Mutating a minibinder against a ChbG/HpnK family deacetylase

The starting design was a helical, 64-residue minibinder, and its target was a ChbG/HpnK family deacetylase from an Oscillospiraceae bacterium.

Target sequence: MIYFCADDYGLCDNTSGHIQKCIDKGALNKVSVFPNFDKIDLHKISENKNIRISLHINLVEGVCMANADEIDLIADKNKNFKYTFGGLFKLWLFHPKKLEAQVYKEIKAQVLFWKSILPEGTHFCIDSHQHTHMIPAVFKALIKVLNDEKIDLKYLRIPAEPLIPYIKTPSLYFTYNPVNIIKQWLLKFLWLINKNKLKEQKVHTAYFFGILFSGKMDEKRVSKILPGYIKLAQKNGSDIEVLFHPGYLDKNSFCFKDKNIAFKNFYLSENRKTEFDSVMKISERSVK

Starting binder: MDKKQFKFFIIELLEKLMDAPPDMSYKEFKELIKKHVKDVEKNNPGLSKNPDYKAFLKLLERIK

Folding the sequences together gives this model.
């Protein structure tokens, strides 16, 4: 099974509306939904198409869902998250036990909220904003929450890309960003640390496609790389998850009022429109 | 303590790189590294004499 996924559903009406168009008329068959922004109607998301819906654990942007006084390492007195991936990674290196304990409280709040809005009998699928669950203290806290709350987890995103599909695509070798190469290797290393924590959790994973070309998941790159992923997945009996960020903002849209969003330029980037167009174009080719 | 100095330099560089936008250009990547080098040397005057740090800077020049 190939899952074409969009992250960042539920940020605001405008970006979620563009993602919804990619569900209804494009190739998307999976979305990851923020728990801590807009109110979410899960029935509306899948109204016109049966899709996989994941909890997008958020430790990075907006307000925390736990008691801010109990998680003062990662949230300020106004409930705003303090750090992005880099800061949380640094906290793991220097304060791993305190980070784990406080992230546990926040993840529990997000998981319990998600449970309260999931249709009865629906299994959990989980990933995280900026892949923060791959940080070992966060990963350990997540697994502990799932065990303590007896959550039946169907799917966990493991953003540790296989190298073979990229090695087999020489025409793209000189199009890589150095930052994405570093992120890819770091995430693969973090997966080696976390791998044994999933052995007892009968959880499905997939080959992940969306790190090395993050911000550049255009139709041509996807079309050149995806065949290598399909061959590898068929050989090993695995699914594939292809990640896009197609939730662009219209020029005059107001999404960030009274928010000190460090990633405002990310949501305003023309790359999001390019990835929107990619998702729509992949659907057109599938029809033909 | 020379290893500790270089280790912190690398950790703080990784922190910045992990928070960098995924569409960062090669020019922006080079400027981020140059700024990090400048800031850390300003705050840690002995770092410029660290042999592991010197080797790292020499490797960076080869990819620039």
């Amino acid at each position: 099974m190939i899952y074409f996924c969009a992250d960042d559903y539920g940020l605001c009406d405008n970006t979620s509306g563009h993602i919804q168009k990619c569900i209804d008329k494009g190739a998307l068959n999976k979305v990851s939904v923020f728990p801590n922004f807009d109110k979410i109607d899960l029935h509306k998301i899948s109204e016109n198409k049966n899709i996989r819906i994941s909890l997008h654990i958020n430790l990075v942007e907006g307000v925390c869902m736990a008691n801010a006084d109990e998680i003062d390492l990662i949230a300020d007195k106004n409930k705003n998250f303090k750090y992005t991936f880099g800061g949380l990674f640094k906290l793991w290196l220097f304060h791993p036990k305190k980070l784990e304990a406080q992230v546990y409280k926040e993840i529990k709040a997000q998981v319990l909220f998600w449970k309260s809005i999931l249709p009865e009998g629906t299994h959990f699928c989980i990933d995280s904003h900026q892949h923060t669950h791959m940080i070992p203290a966060v990963f350990k806290a997540l697994i502990k929450v799932l065990n303590d709350e007896k959550i039946d987890l169907k799917y966990l995103r493991i953003p540790a890309e296989p190298l073979i599909p990229y090695i087999k695509t020489p025409s793209l070798y000189f199009t890589y960003n150095p930052v994405n190469i570093i992120k890819q290797w770091l995430l693969k290393f973090l997966w080696l640390i976390n791998k044994n924590k999933l052995k007892e959790q009968k959880v499905h994973t997939a080959y992940f496609f969306g790190i090395l070309f993050s911000g550049k998941m255009d139709e041509k790159r996807v079309s050149k790389i995806l065949p290598g992923y399909i061959k590898l997945a068929q050989k090993n009996g695995s699914d594939i998850e292809v990640l896009f960020h197609p939730g662009y903002l219209d020029k005059n849209s107001f999404c960030f009022k009274d928010k000190n969003i460090a990633f405002k330029n990310f949501y305003l980037s023309e790359n999001r429109k390019t990835e929107f167009d990619s998702v729509m174009k992949i659907s057109e080719r599938s029809v033909k | 303590m020379d290893k500790k100095q270089f280790k912190f330099f690398i950790i703080e560089l990784l922190e910045k790189l992990m928070d960098a936008p995924p569409d960062m250009s090669y020019k922006e990547f080079k400027e981020l590294i140059k700024k990090h080098v400048k800031d850390v040397e300003k705050n840690n005057p002995g770092l410029s004499k660290n042999p592991d740090y010197k080797a790292f800077l020499k490797l960076l020049e080869r990819i620039k």

All structures and binding outcomes here came from computational prediction, and none from an assay.

The binder's first helix lay along target residues 84–94, with M18 also reaching target K183 and L186. The following loop hydrogen-bonded to target N177, N180, K183 and N271, and the second helix rested on target P178, V179 and I182. Each mutant was made from the running best and compared with it.

Mutant 1. P22S+F29H changed a loop proline that packed against target S214 and F266, and a phenylalanine that covered target P178, V179 and I182. The pair was predicted to impair binding severely. No reliable pose emerged. Loosening the loop or putting a polar ring on a nonpolar patch could each have been responsible.

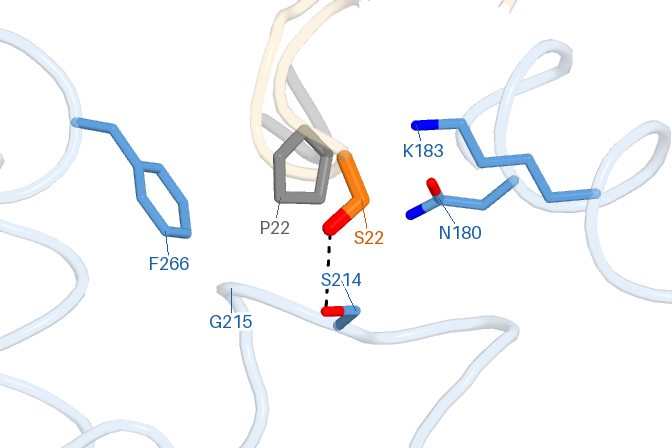
P22S near target N180, S214 and F266, with the old side chain gray, the new one orange and target residues blue. Throughout, dashed lines are the polar contacts of just the one model drawn; some don't hold up in repeat predictions, and the text doesn't count them.

Mutant 2. E15L+F29E replaced F29 again, along with a glutamate that lay over target G86 and G87 and formed a salt bridge with target K90. The prediction was strongly deleterious, and the binder's placement became uncertain. Burying a charge against target V179 and I182 was a plausible cost, though not separable from E15L.

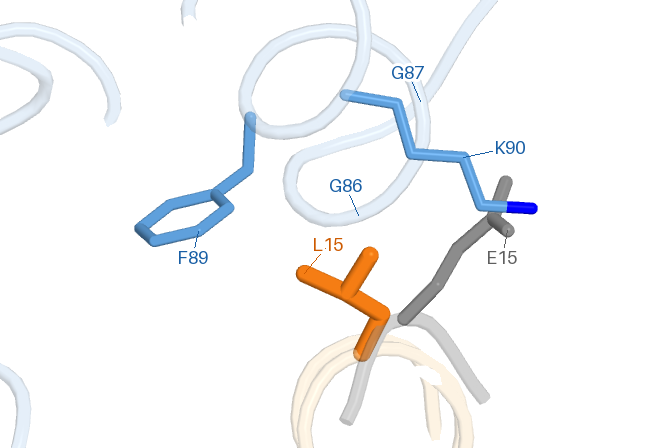
E15L beside target G86, G87 and K90.

Mutant 3. D19E+A20V+Y26A+F29W altered D19, which hydrogen-bonded to target T84 and the backbone of target F85 and G86, and three residues packed around target P178 and V179. These mutations were expected to hurt badly. No dependable complex was obtained, and no single cause could be assigned.

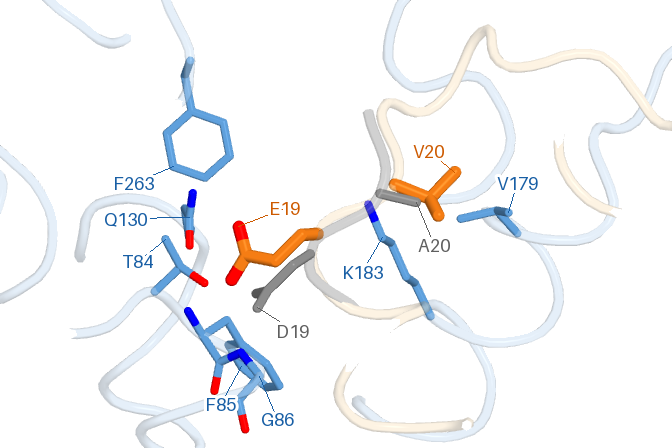
D19E and A20V, overlaid on the earlier pose, near target T84, F85, G86 and V179.

Mutant 4. E15A+L17Y removed the glutamate paired with target K90 and enlarged a leucine that only grazed target V179, I182 and K183. Binding was predicted to weaken. A15 packed against target G86 and K90, and Y17 against target I182. Either the lost salt bridge or the ring's bulk might have explained it.

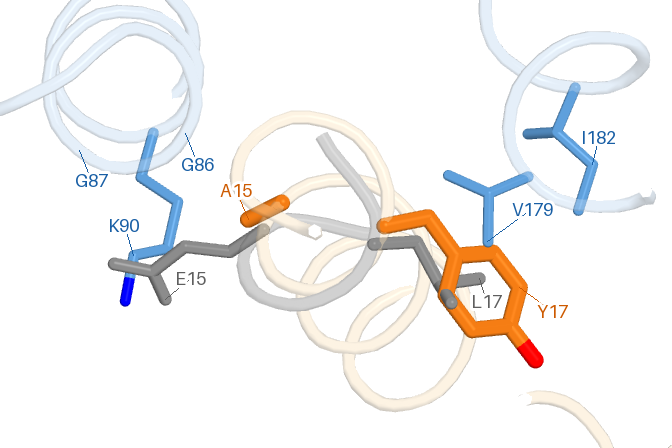
E15A and L17Y with target G86, K90, V179 and I182.

Mutant 5. E12I+M18F changed another salt-bridge partner of target K90, and the methionine nestled among target F85, K183 and L186. The combination was predicted to be highly deleterious and gave no trustworthy pose. Isoleucine could not pair with lysine, and a rigid ring may have fitted poorly where methionine could bend.

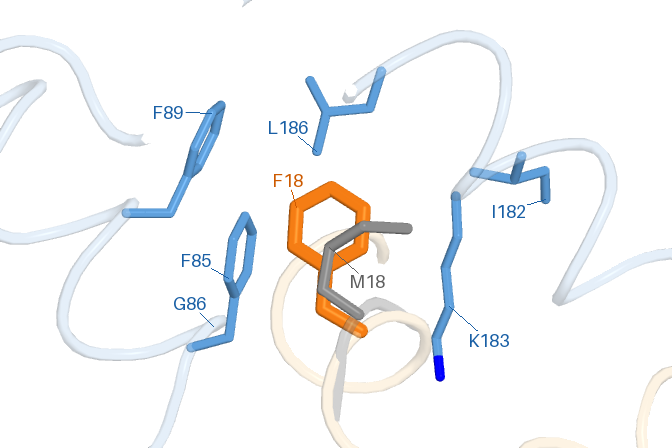
M18F among target F85, K183 and L186.

Mutant 6. E12R+E15R+P21R+M24L reversed both charges facing target K90, replaced a proline without steady contacts, and altered M24, which touched target V179. Predicted binding was greatly impaired. The pose was unresolved, with repulsion between the arginines and target K90 one possible reason.

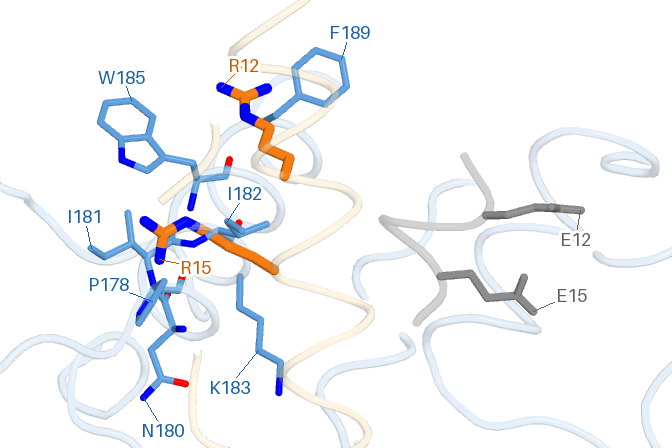
E15R and E12R, overlaid on the earlier pose, with target residues including I182, K183 and W185.

Mutant 7. L17M+P22A changed the leucine skimming target V179 and I182, and the proline whose backbone hydrogen-bonded to target N177 and N180. This was expected to hurt considerably. The binder could not be placed reliably. As in mutant 1, losing proline may have relaxed the loop, but neither mutant tested that alone.

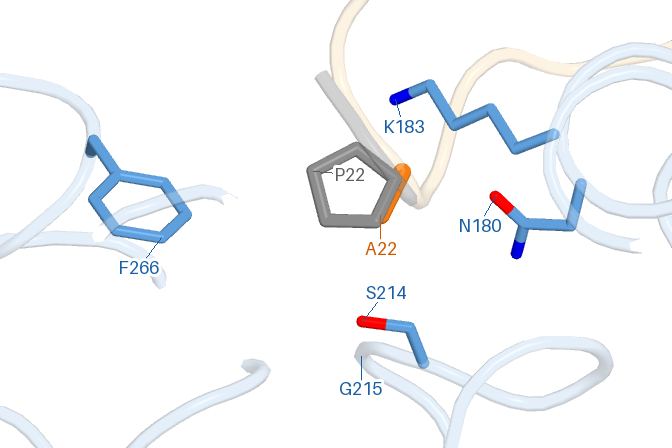
P22A near target N180, S214 and F266.

Mutant 8. E15H+M18Q+P21I+M24Y replaced a partner of target K90, the noncontacting P21, and the methionines on target F85 and V179. A large loss of binding was predicted, without a credible pose. Polar glutamine may have suited the largely nonpolar site of M18 poorly, though the other mutations clouded this.

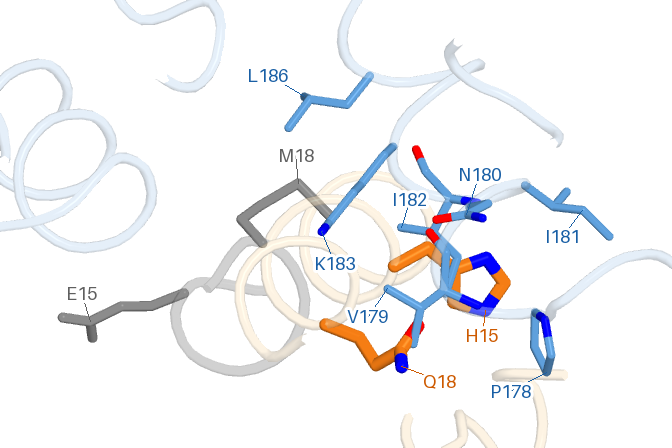
M18Q and E15H, overlaid on the earlier pose, with target residues including V179, K183 and L186.

Mutant 9. D2S+E15A changed an aspartate with no steady target contact and again shortened the glutamate over target G86 and G87. The pair was predicted to improve binding and became the running best. S2 stayed off the interface, A15 packed against target G86 and K90, and E12 added packing to its salt bridge with that lysine. Small, helix-favoring alanine probably suited the close approach to the glycines, which cast suspicion on L17Y in mutant 4.

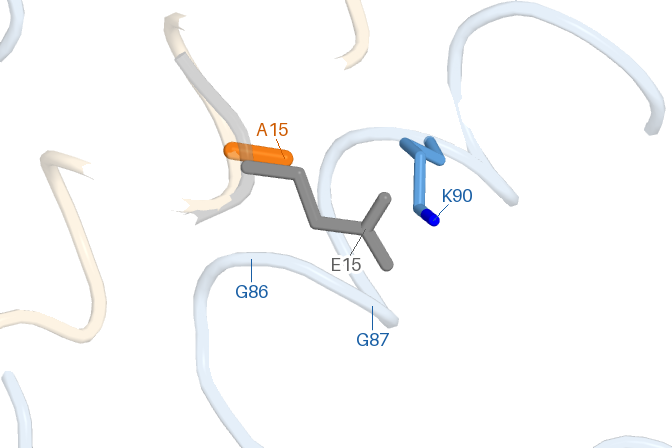
E15A beside target G86, G87 and K90.

Mutant 10. E12D+L14I+A20S+K34Y altered the remaining acidic partner of target K90, a leucine on target F89 and L186, an alanine on target V179, and a lysine without steady contacts. The set was predicted to be beneficial, and all four were carried forward. D12 kept the salt bridge, I14 packed only on target F89, and Y34 made no lasting contact. S20 retained the backbone hydrogen bond to target K183 but left target V179, which binder L17 now packed against. These modest shifts did not clearly explain the gain.

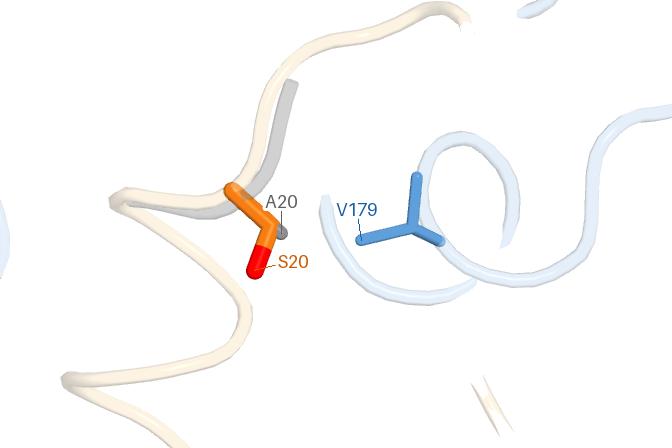
A20S near target V179.

Mutant 11. I14L+A15P restored leucine beside target F89 and replaced the alanine on target G86 and K90. The mutant was predicted to impair binding sharply. L14 regained target L186, P15 kept alanine's contacts, and D23 gained a hydrogen bond to target S269. However, F8 lost target F94, and I11 lost target K90 and L93. Proline, lacking a backbone NH, probably distorted the first helix.

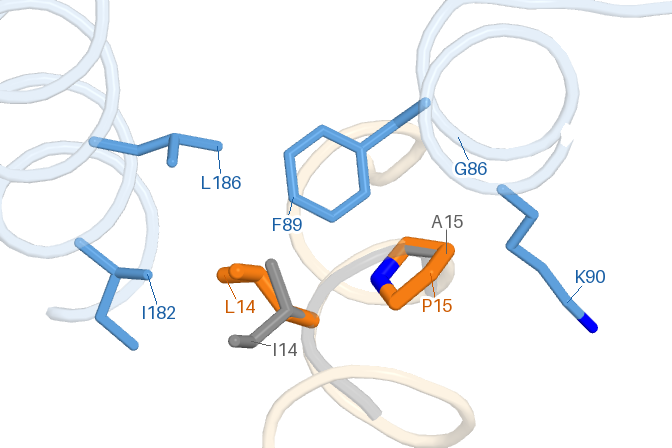
A15P and I14L with target G86, F89, K90 and L186.

Mutant 12. P21H+F29W changed a proline that brushed target V179 and K183, and the phenylalanine spanning target P178, V179 and I182. The predicted effect was very deleterious. H21 reached target F266, but W29 kept only target V179, and L17 lost target I182. The larger ring may have disturbed packing across this patch.

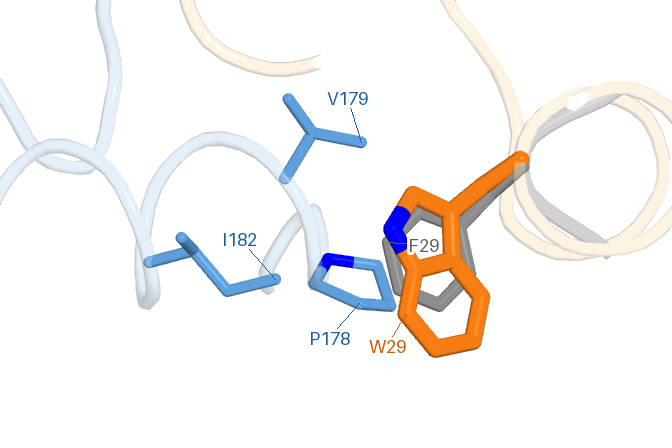
F29W against target P178, V179 and I182.

Mutant 13. S48K+K64L changed residues in the third helix and at the C-terminus, neither in steady contact with the target. The pair was expected to help and became the running best. Neither new side chain engaged the target, so contacts did not explain the gain. An effect on the binder's own fold was possible.

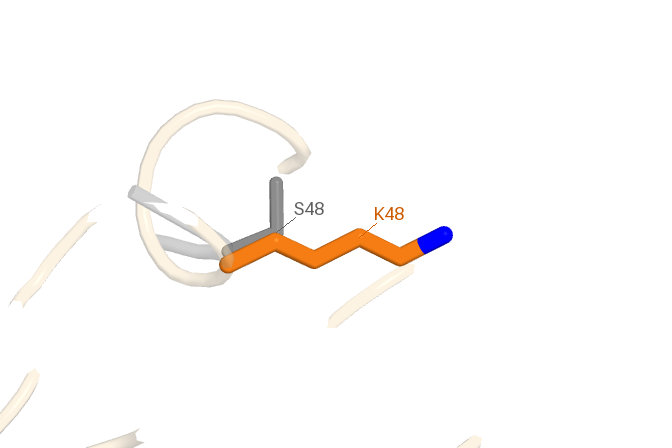
S48K, with no target residue close enough to draw.

Mutant 14. L17Y+E61D replaced the leucine now packed on target V179 and I182, and a fourth-helix glutamate away from the interface. Binding was predicted to suffer heavily. No convincing pose remained. Tyrosine may have crowded the site, although aspartate could also have weakened its helix.

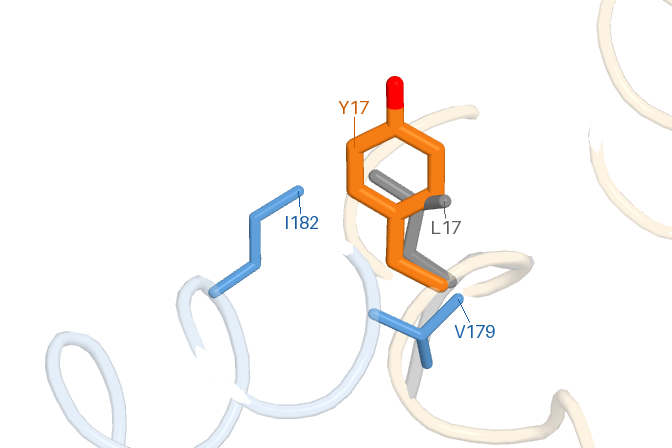
L17Y near target V179 and I182.

Mutant 15. F8L+L17Y shrank the side chain on target F94 and again replaced the leucine on target V179 and I182. This was predicted to be markedly deleterious. L8 still touched target F94, while Y17 held target I182 but lost target V179. All three mutants containing L17Y ranked lower, suggesting a poor fit, though it was never tested alone.

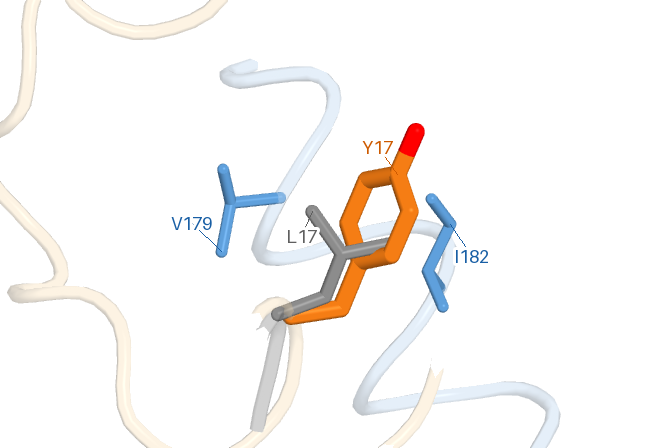
L17Y beside target V179 and I182.

The overall best was mutant 13, carrying D2S+E12D+L14I+E15A+A20S+K34Y+S48K+K64L. It had a confidently modelled interface and was predicted to bind far better than the start.

Final binder: MSKKQFKFFIIDLIAKLMDSPPDMSYKEFKELIYKHVKDVEKNNPGLKKNPDYKAFLKLLERIL

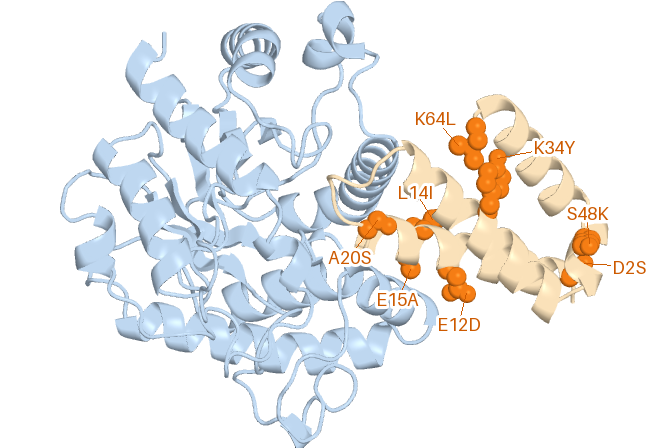
The final complex, with the target pale blue, the binder pale orange and the changed side chains as orange spheres.

The predictions favored nonpolar binder side chains on two target surfaces: F8, I11 and I14 along target F89, L93 and F94, and L17, M24, Y26 and F29 around target P178, V179 and I182, with flexible M18 between them. They also favored an acid at binder position 12 for target K90, and small alanine at 15 over target G86. Polar anchoring came from D19 at target residues 84–86, the backbones of S20 and P22 at target K183, N177 and N180, and D23 at target S269 and N271. Although mutations were only tested in combination, the predictions argued against tyrosine at binder position 17, proline at 15, positive charges facing target K90, and replacing M18, P22 or F29.